The target is a DUF3368 domain-containing protein from the DPANN group.

Target sequence: MIISNSSPIIVLGKLGRLDLLKKCCGTVIVPAHVRAEILKKEGAVETLAFQKAVQEKWVLVERVSVHKNLQTSKIGKGEKEAISLAHKKKLVLLLDDDVARSYASMLNVEAHGTLFILYRSHAKKIITKNEAKHLLDTMISQGFYLSTEVYARFIETL

Starting minibinder sequence: MSESAWLDVAQFLLEAASEQGDREFLAAFARRFRRRVRRERRRMTRRERFRARAIARRLRRILNR

Every structure and outcome described here is a computed prediction, not a laboratory measurement.

## Trial 1: Val9Met and Leu13Arg

The Val9Met, Leu13Arg mutant should bind the target less avidly than its parent, the best design so far, which here is the starting binder. On the parent's first helix, Val9 rests against target Ser102 and Tyr103, while Leu13 nestles among target Asn69, Tyr103, Met106 and Leu107. The mutant cannot be placed reliably. Burying a charge in these largely nonpolar surroundings is probably costly, although either change could be responsible.

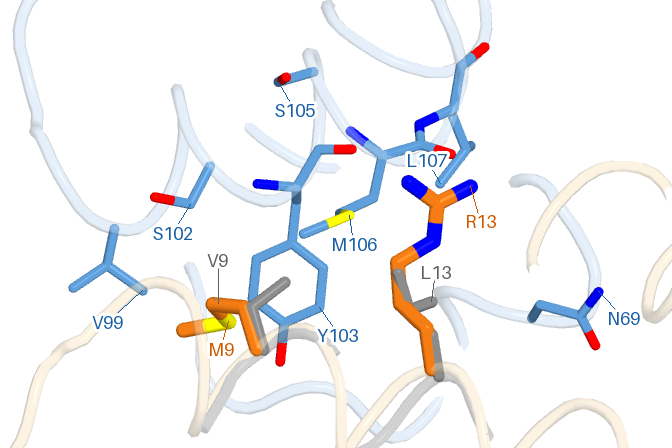
Val9Met and Leu13Arg overlaid on the parent's pose near target Ser102, Tyr103, Met106 and Leu107, with old side chains gray, new ones orange and target residues blue. Throughout, dashed lines are the polar contacts of just the one model drawn; the text goes by what most predictions agree on, which may be fewer bonds.

## Trial 2: Phe12Met and Phe29Tyr

For Phe12Met with Phe29Tyr, the prediction is a setback. In the parent, Phe12 lies against target Thr72, Ser73 and Tyr103, and Phe29, on the second helix, meets target Met106. No dependable binding geometry emerges for the mutant. Losing one aromatic ring, or adding a hydroxyl to the other, may spoil the fit.

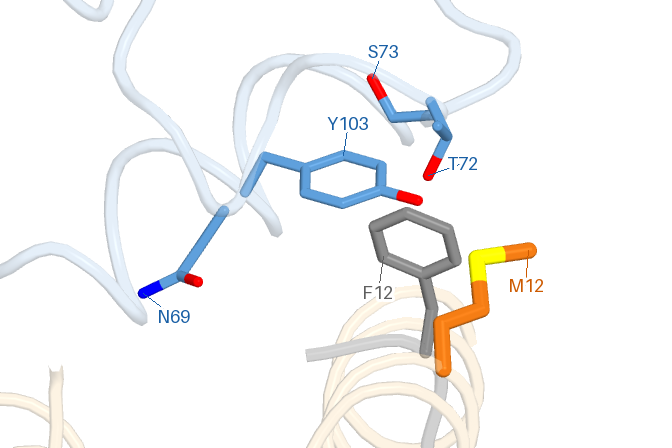
Phe12Met overlaid on the parent's pose beside target Thr72, Ser73 and Tyr103.

## Trial 3: Val9Ala and Phe25Gly

Introduced together, Val9Ala and Phe25Gly are expected to hurt binding. The parent's Phe25 reaches from the second helix to target His67, Asn69 and Leu107. Both changes remove nonpolar surface, and glycine also tends to destabilize helices. Either effect could matter, but the mutant's placement is uncertain.

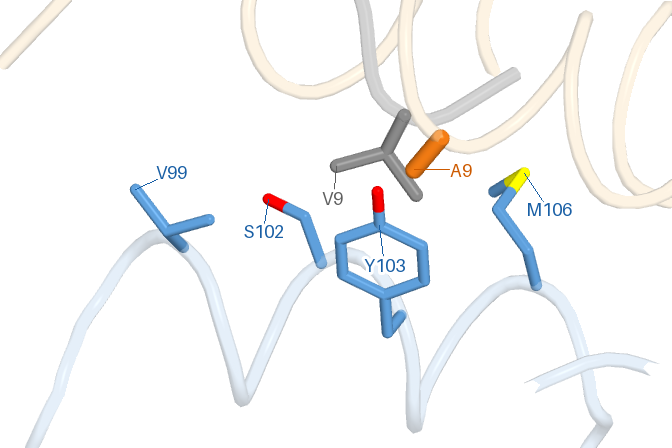
Val9Ala beside target Val99, Ser102, Tyr103 and Met106.

## Trial 4: Val9Trp

With Val9Trp, predicted affinity is compromised. Valine fits against target Ser102 and Tyr103, whereas the tryptophan variant finds no convincing position. The site may suit a compact side chain, a reading compatible with the methionine and alanine variants, although neither was tried alone.

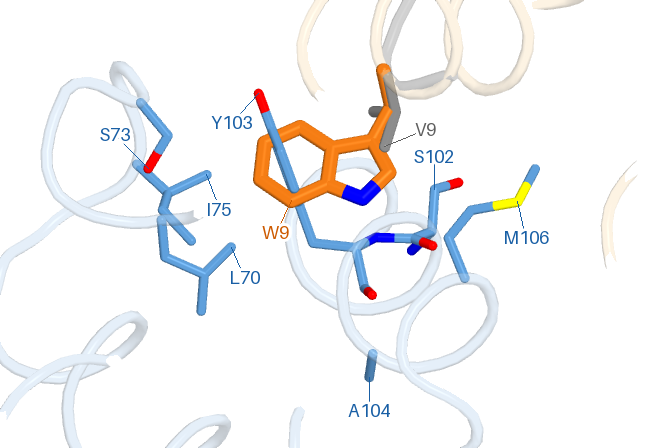
Val9Trp overlaid on the parent's pose near target Ser102, Tyr103 and Met106.

## Trial 5: Leu13Asn and Arg36Asn

The binder carrying Leu13Asn and Arg36Asn is predicted to underperform the parent. Its contacts cannot be assigned with confidence. In the parent, Arg36 only grazes target Ser105 and Met106, while Leu13 is central to the interface. A polar amide in place of leucine is thus the likelier cause, though this remains untested on its own.

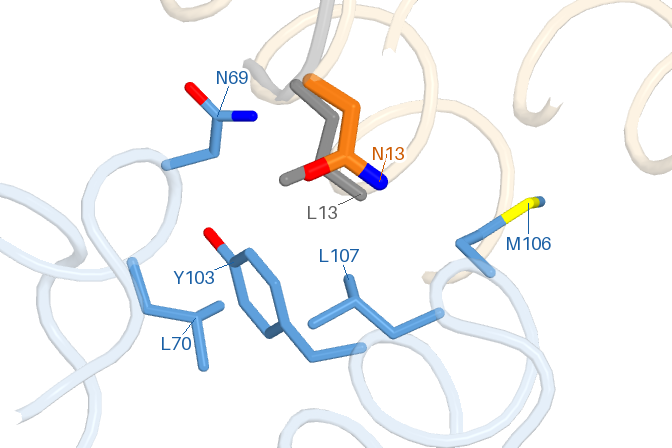
Leu13Asn overlaid on the parent's pose among target Asn69, Tyr103, Met106 and Leu107.

## Trial 6: Phe25Glu

As a result of Phe25Glu, predicted affinity decreases. The ring that covers target His67, Asn69 and Leu107 is gone, and the mutant has no well-defined placement. A carboxylate prefers water and probably makes a poor partner for the target's leucine. The starting design remains the parent.

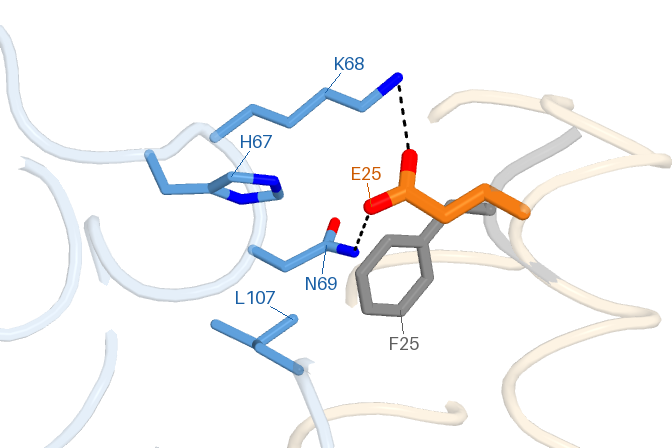
Phe25Glu beside target His67, Lys68, Asn69 and Leu107.

## Trial 7: Phe12His

The Phe12His mutant should bind far more avidly than the parent. Histidine keeps phenylalanine's contacts with target Thr72, Ser73 and Tyr103, and adds hydrogen bonds to Thr72 and Tyr103. A flat ring containing polar nitrogens appears well matched to this hydroxyl-rich patch. The change is carried forward.

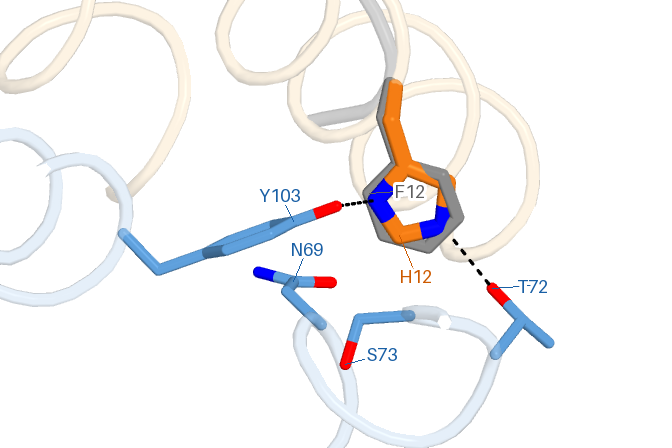
Phe12His beside target Thr72, Ser73 and Tyr103.

## Trial 8: Gln20Asn

For Gln20Asn, the prediction is an improvement. On the binder's first helix, Gln20 simply leans on target Lys68. Asparagine retains that contact and hydrogen bonds to both the Lys68 backbone and target Asn69. Being one carbon shorter seems to position the amide better. Asn20 joins His12 in the parent.

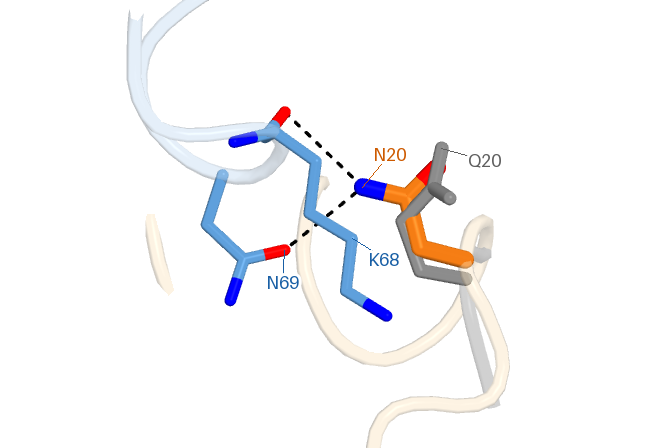
Gln20Asn beside target Lys68 and Asn69.

## Trial 9: Phe25Leu and Arg32Gln

Introduced into this binder, Phe25Leu and Arg32Gln are a large setback for predicted binding. Leu25 touches the same target residues as phenylalanine. On the second helix, Gln32 keeps arginine's contacts with target Met106 and Asn108 and adds a hydrogen bond to the latter. Binder Phe33 and Arg36 also settle against Met106, while Asn20 loses its bond to the target Lys68 backbone. These contacts do not explain so large a drop.

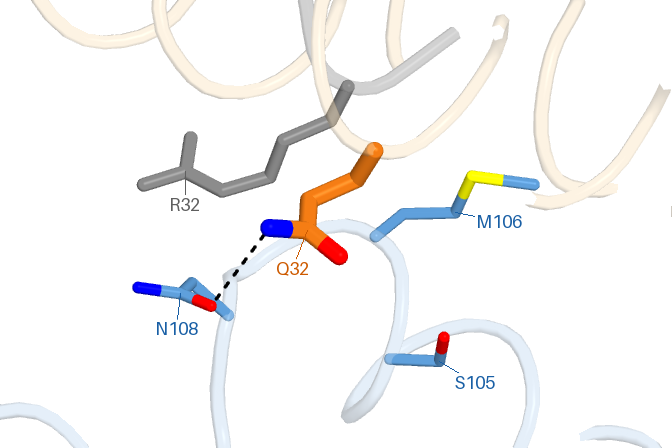
Arg32Gln beside target Ser105, Met106 and Asn108.

## Trial 10: Arg32Ser

With Arg32Ser, predicted affinity is essentially unaltered. Serine still touches target Met106 but no longer reaches Asn108. Its neighbors on the binder may compensate, as Arg35 hydrogen bonds to Asn108 and Arg36 meets Met106. Arginine thus seems dispensable at position 32, which casts suspicion on Phe25Leu in the previous trial. The parent stays unchanged.

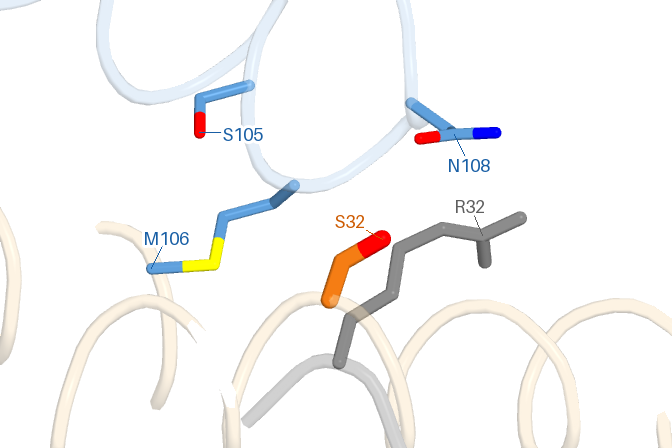
Arg32Ser beside target Ser105, Met106 and Asn108.

## Trial 11: Asp22Ser and Phe33Met

The binder carrying Asp22Ser and Phe33Met is predicted to fall far short of the parent. Asp22, in the binder's loop, forms a salt bridge with target Lys68 and a hydrogen bond with Asn69, while binder Phe33 only brushes target Met106. The mutant cannot be positioned reliably. Losing the charge pair is a plausible cause, but the two changes are not separated.

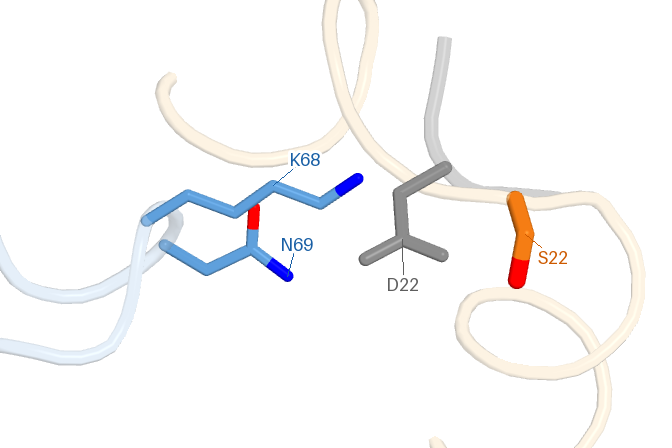
Asp22Ser overlaid on the parent's pose beside target Lys68 and Asn69.

## Trial 12: Arg32Ser and Arg36Ile

As a result of Arg32Ser and Arg36Ile, predicted affinity increases. Ile36 sits against target Ser105 and Met106, which arginine hardly reaches, and Ser32 hydrogen bonds to the Met106 backbone. Binder Phe33 closes onto Met106 and Arg35 bonds to target Asn108, although Asn20 gives up its bond to the target Lys68 backbone.

Because Arg32Ser alone is neutral, the gain probably depends on isoleucine extending the nonpolar cover over Met106, perhaps with help from serine. Both changes enter the parent.

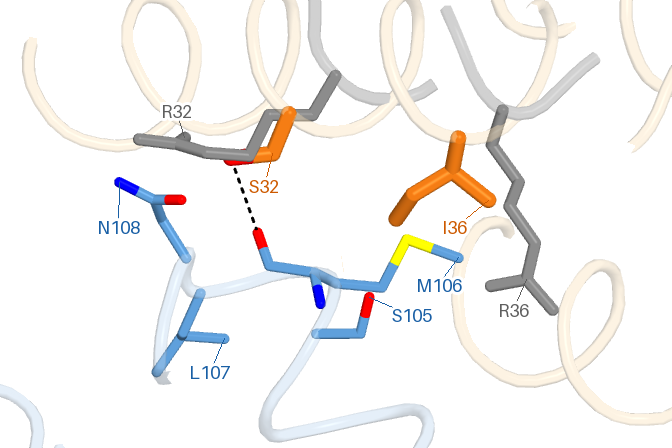
Arg32Ser and Arg36Ile beside target Ser105, Met106, Leu107 and Asn108.

## Trial 13: Phe25Tyr

The Phe25Tyr mutant should bind far less avidly than the parent. Tyrosine hydrogen bonds to the target Met106 backbone and stays on Leu107, but leaves His67 and Asn69. Binder Leu13 loses target Leu107, and binder Ser32 and Phe33 no longer nestle against Met106. Although Asn20 regains its bond to the target backbone, accommodating the hydroxyl appears to cost more in fit than the hydrogen bonds repay.

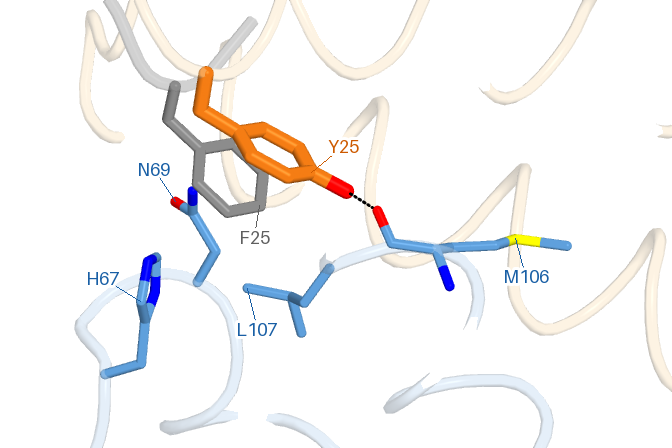
Phe25Tyr among target His67, Asn69, Met106 and Leu107.

## Trial 14: Ile36Lys

For Ile36Lys, the prediction is a setback. Lysine keeps contact with target Met106 but loses Ser105. Elsewhere, binder His12 no longer lies against target Tyr103, while binder Met1 picks up target Val99. Like the original arginine, a flexible, charged side chain seems to suit position 36 less well than isoleucine.

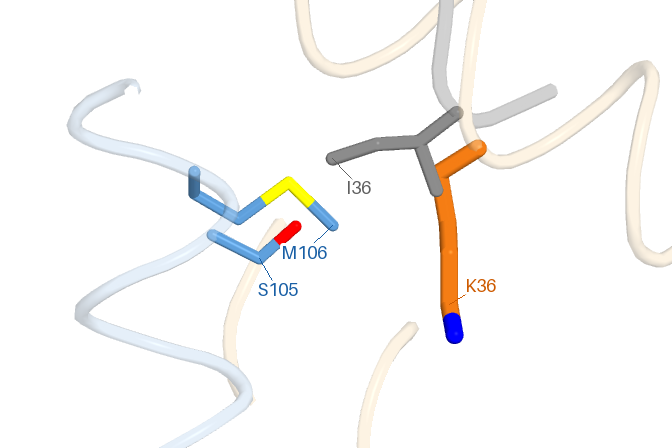
Ile36Lys beside target Ser105 and Met106.

## Trial 15: Phe25Lys

Introduced into this binder, Phe25Lys is expected to weaken binding severely. Without the ring against target His67, Asn69 and Leu107, no trustworthy arrangement emerges. Both charges have now fared poorly here, as have tyrosine and the leucine-containing pair, suggesting a need for phenylalanine's shape as well as its nonpolar character.

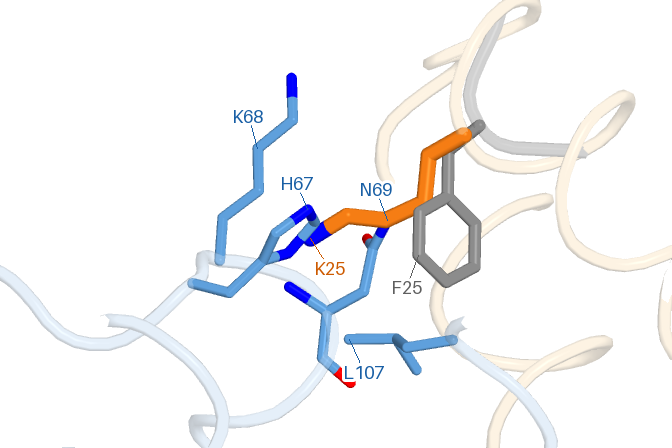
Phe25Lys overlaid on the parent's pose near target His67, Asn69 and Leu107.

## Trial 16: Arg39Ala

With Arg39Ala, predicted affinity is about the same. Arg39, on the binder's second helix, only skims target Ser105, and alanine makes no lasting contact, so there is apparently little to lose. The parent keeps its arginine.

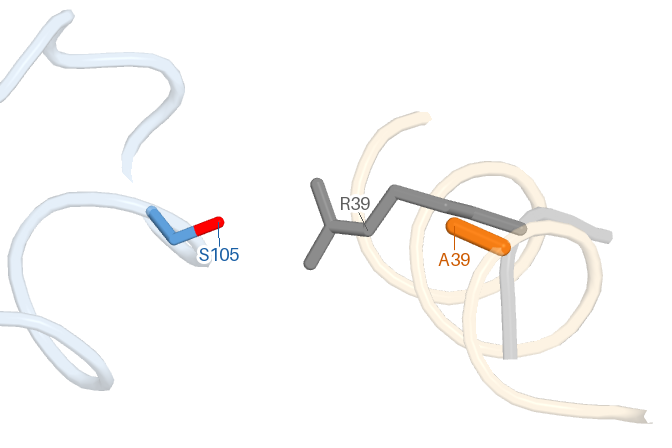
Arg39Ala beside target Ser105.

## Trial 17: Phe33Met and Ile36Phe

The binder carrying Phe33Met and Ile36Phe is predicted to underperform the parent by a wide margin. Neither new side chain stays in touch with the target, and binder Ser32 no longer rests on target Met106. Gains on the first helix (Trp6 with target Ser102, Val9 with Met106, Asn20 with the Lys68 backbone) do not appear to compensate. Phenylalanine may be too bulky at position 36, but Phe33Met occurs in both this pair and the one in trial 11, so the cause remains open.

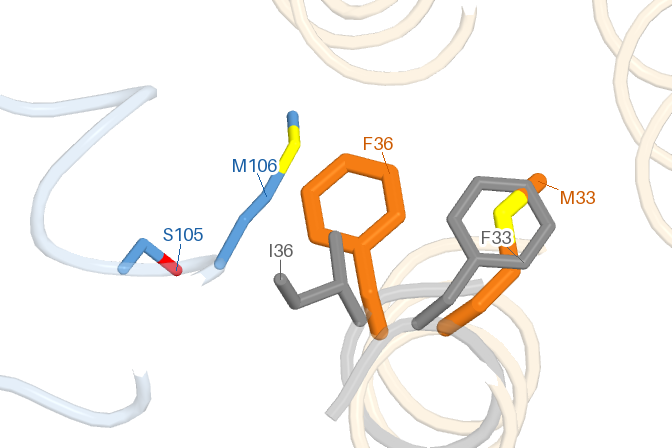
Ile36Phe and Phe33Met beside target Ser105 and Met106.

## The resulting design

The best design comes from trial 12 and carries Phe12His, Gln20Asn, Arg32Ser and Arg36Ile. It is predicted to bind far better than the starting binder, and its interface is modelled with confidence.

Final sequence: MSESAWLDVAQHLLEAASENGDREFLAAFARSFRRIVRRERRRMTRRERFRARAIARRLRRILNR

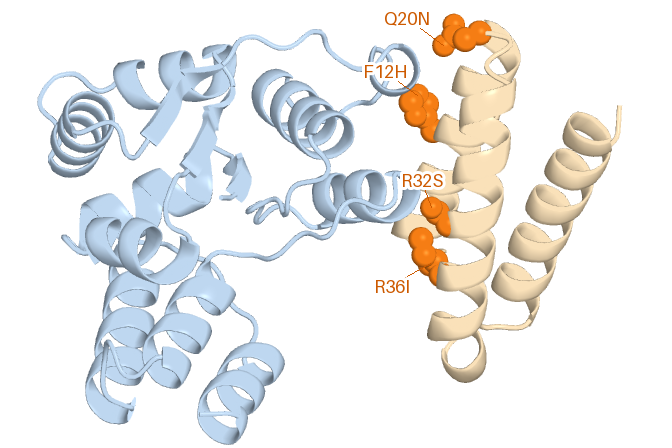
The whole final complex, with the target pale blue, the binder pale orange and the side chains that differ from the start as orange spheres.

## What this target wants

The predictions favor a nonpolar core over target Tyr103, Met106 and Leu107. The binder supplies a compact Val9, a central Leu13 and the plain aromatic ring of Phe25, while its Trp6, Ala10, Phe29, Phe33 and branched Ile36 surround Met106.

Around that core, they favor well-placed polar groups on the binder: His12 for target Thr72 and Tyr103, Asn20 for target Asn69, and probably the negative charge of Asp22 for target Lys68. Binder position 32 accepts a small serine, and position 39 seems to matter little.

They disfavor tryptophan at binder position 9, a charge or an added hydroxyl at 25, and long, charged side chains at 36. Paired changes also caution, less firmly, against polar residues at 13 and against replacing Phe33. New hydrogen bonds appear most useful when the surrounding side chains keep their fit.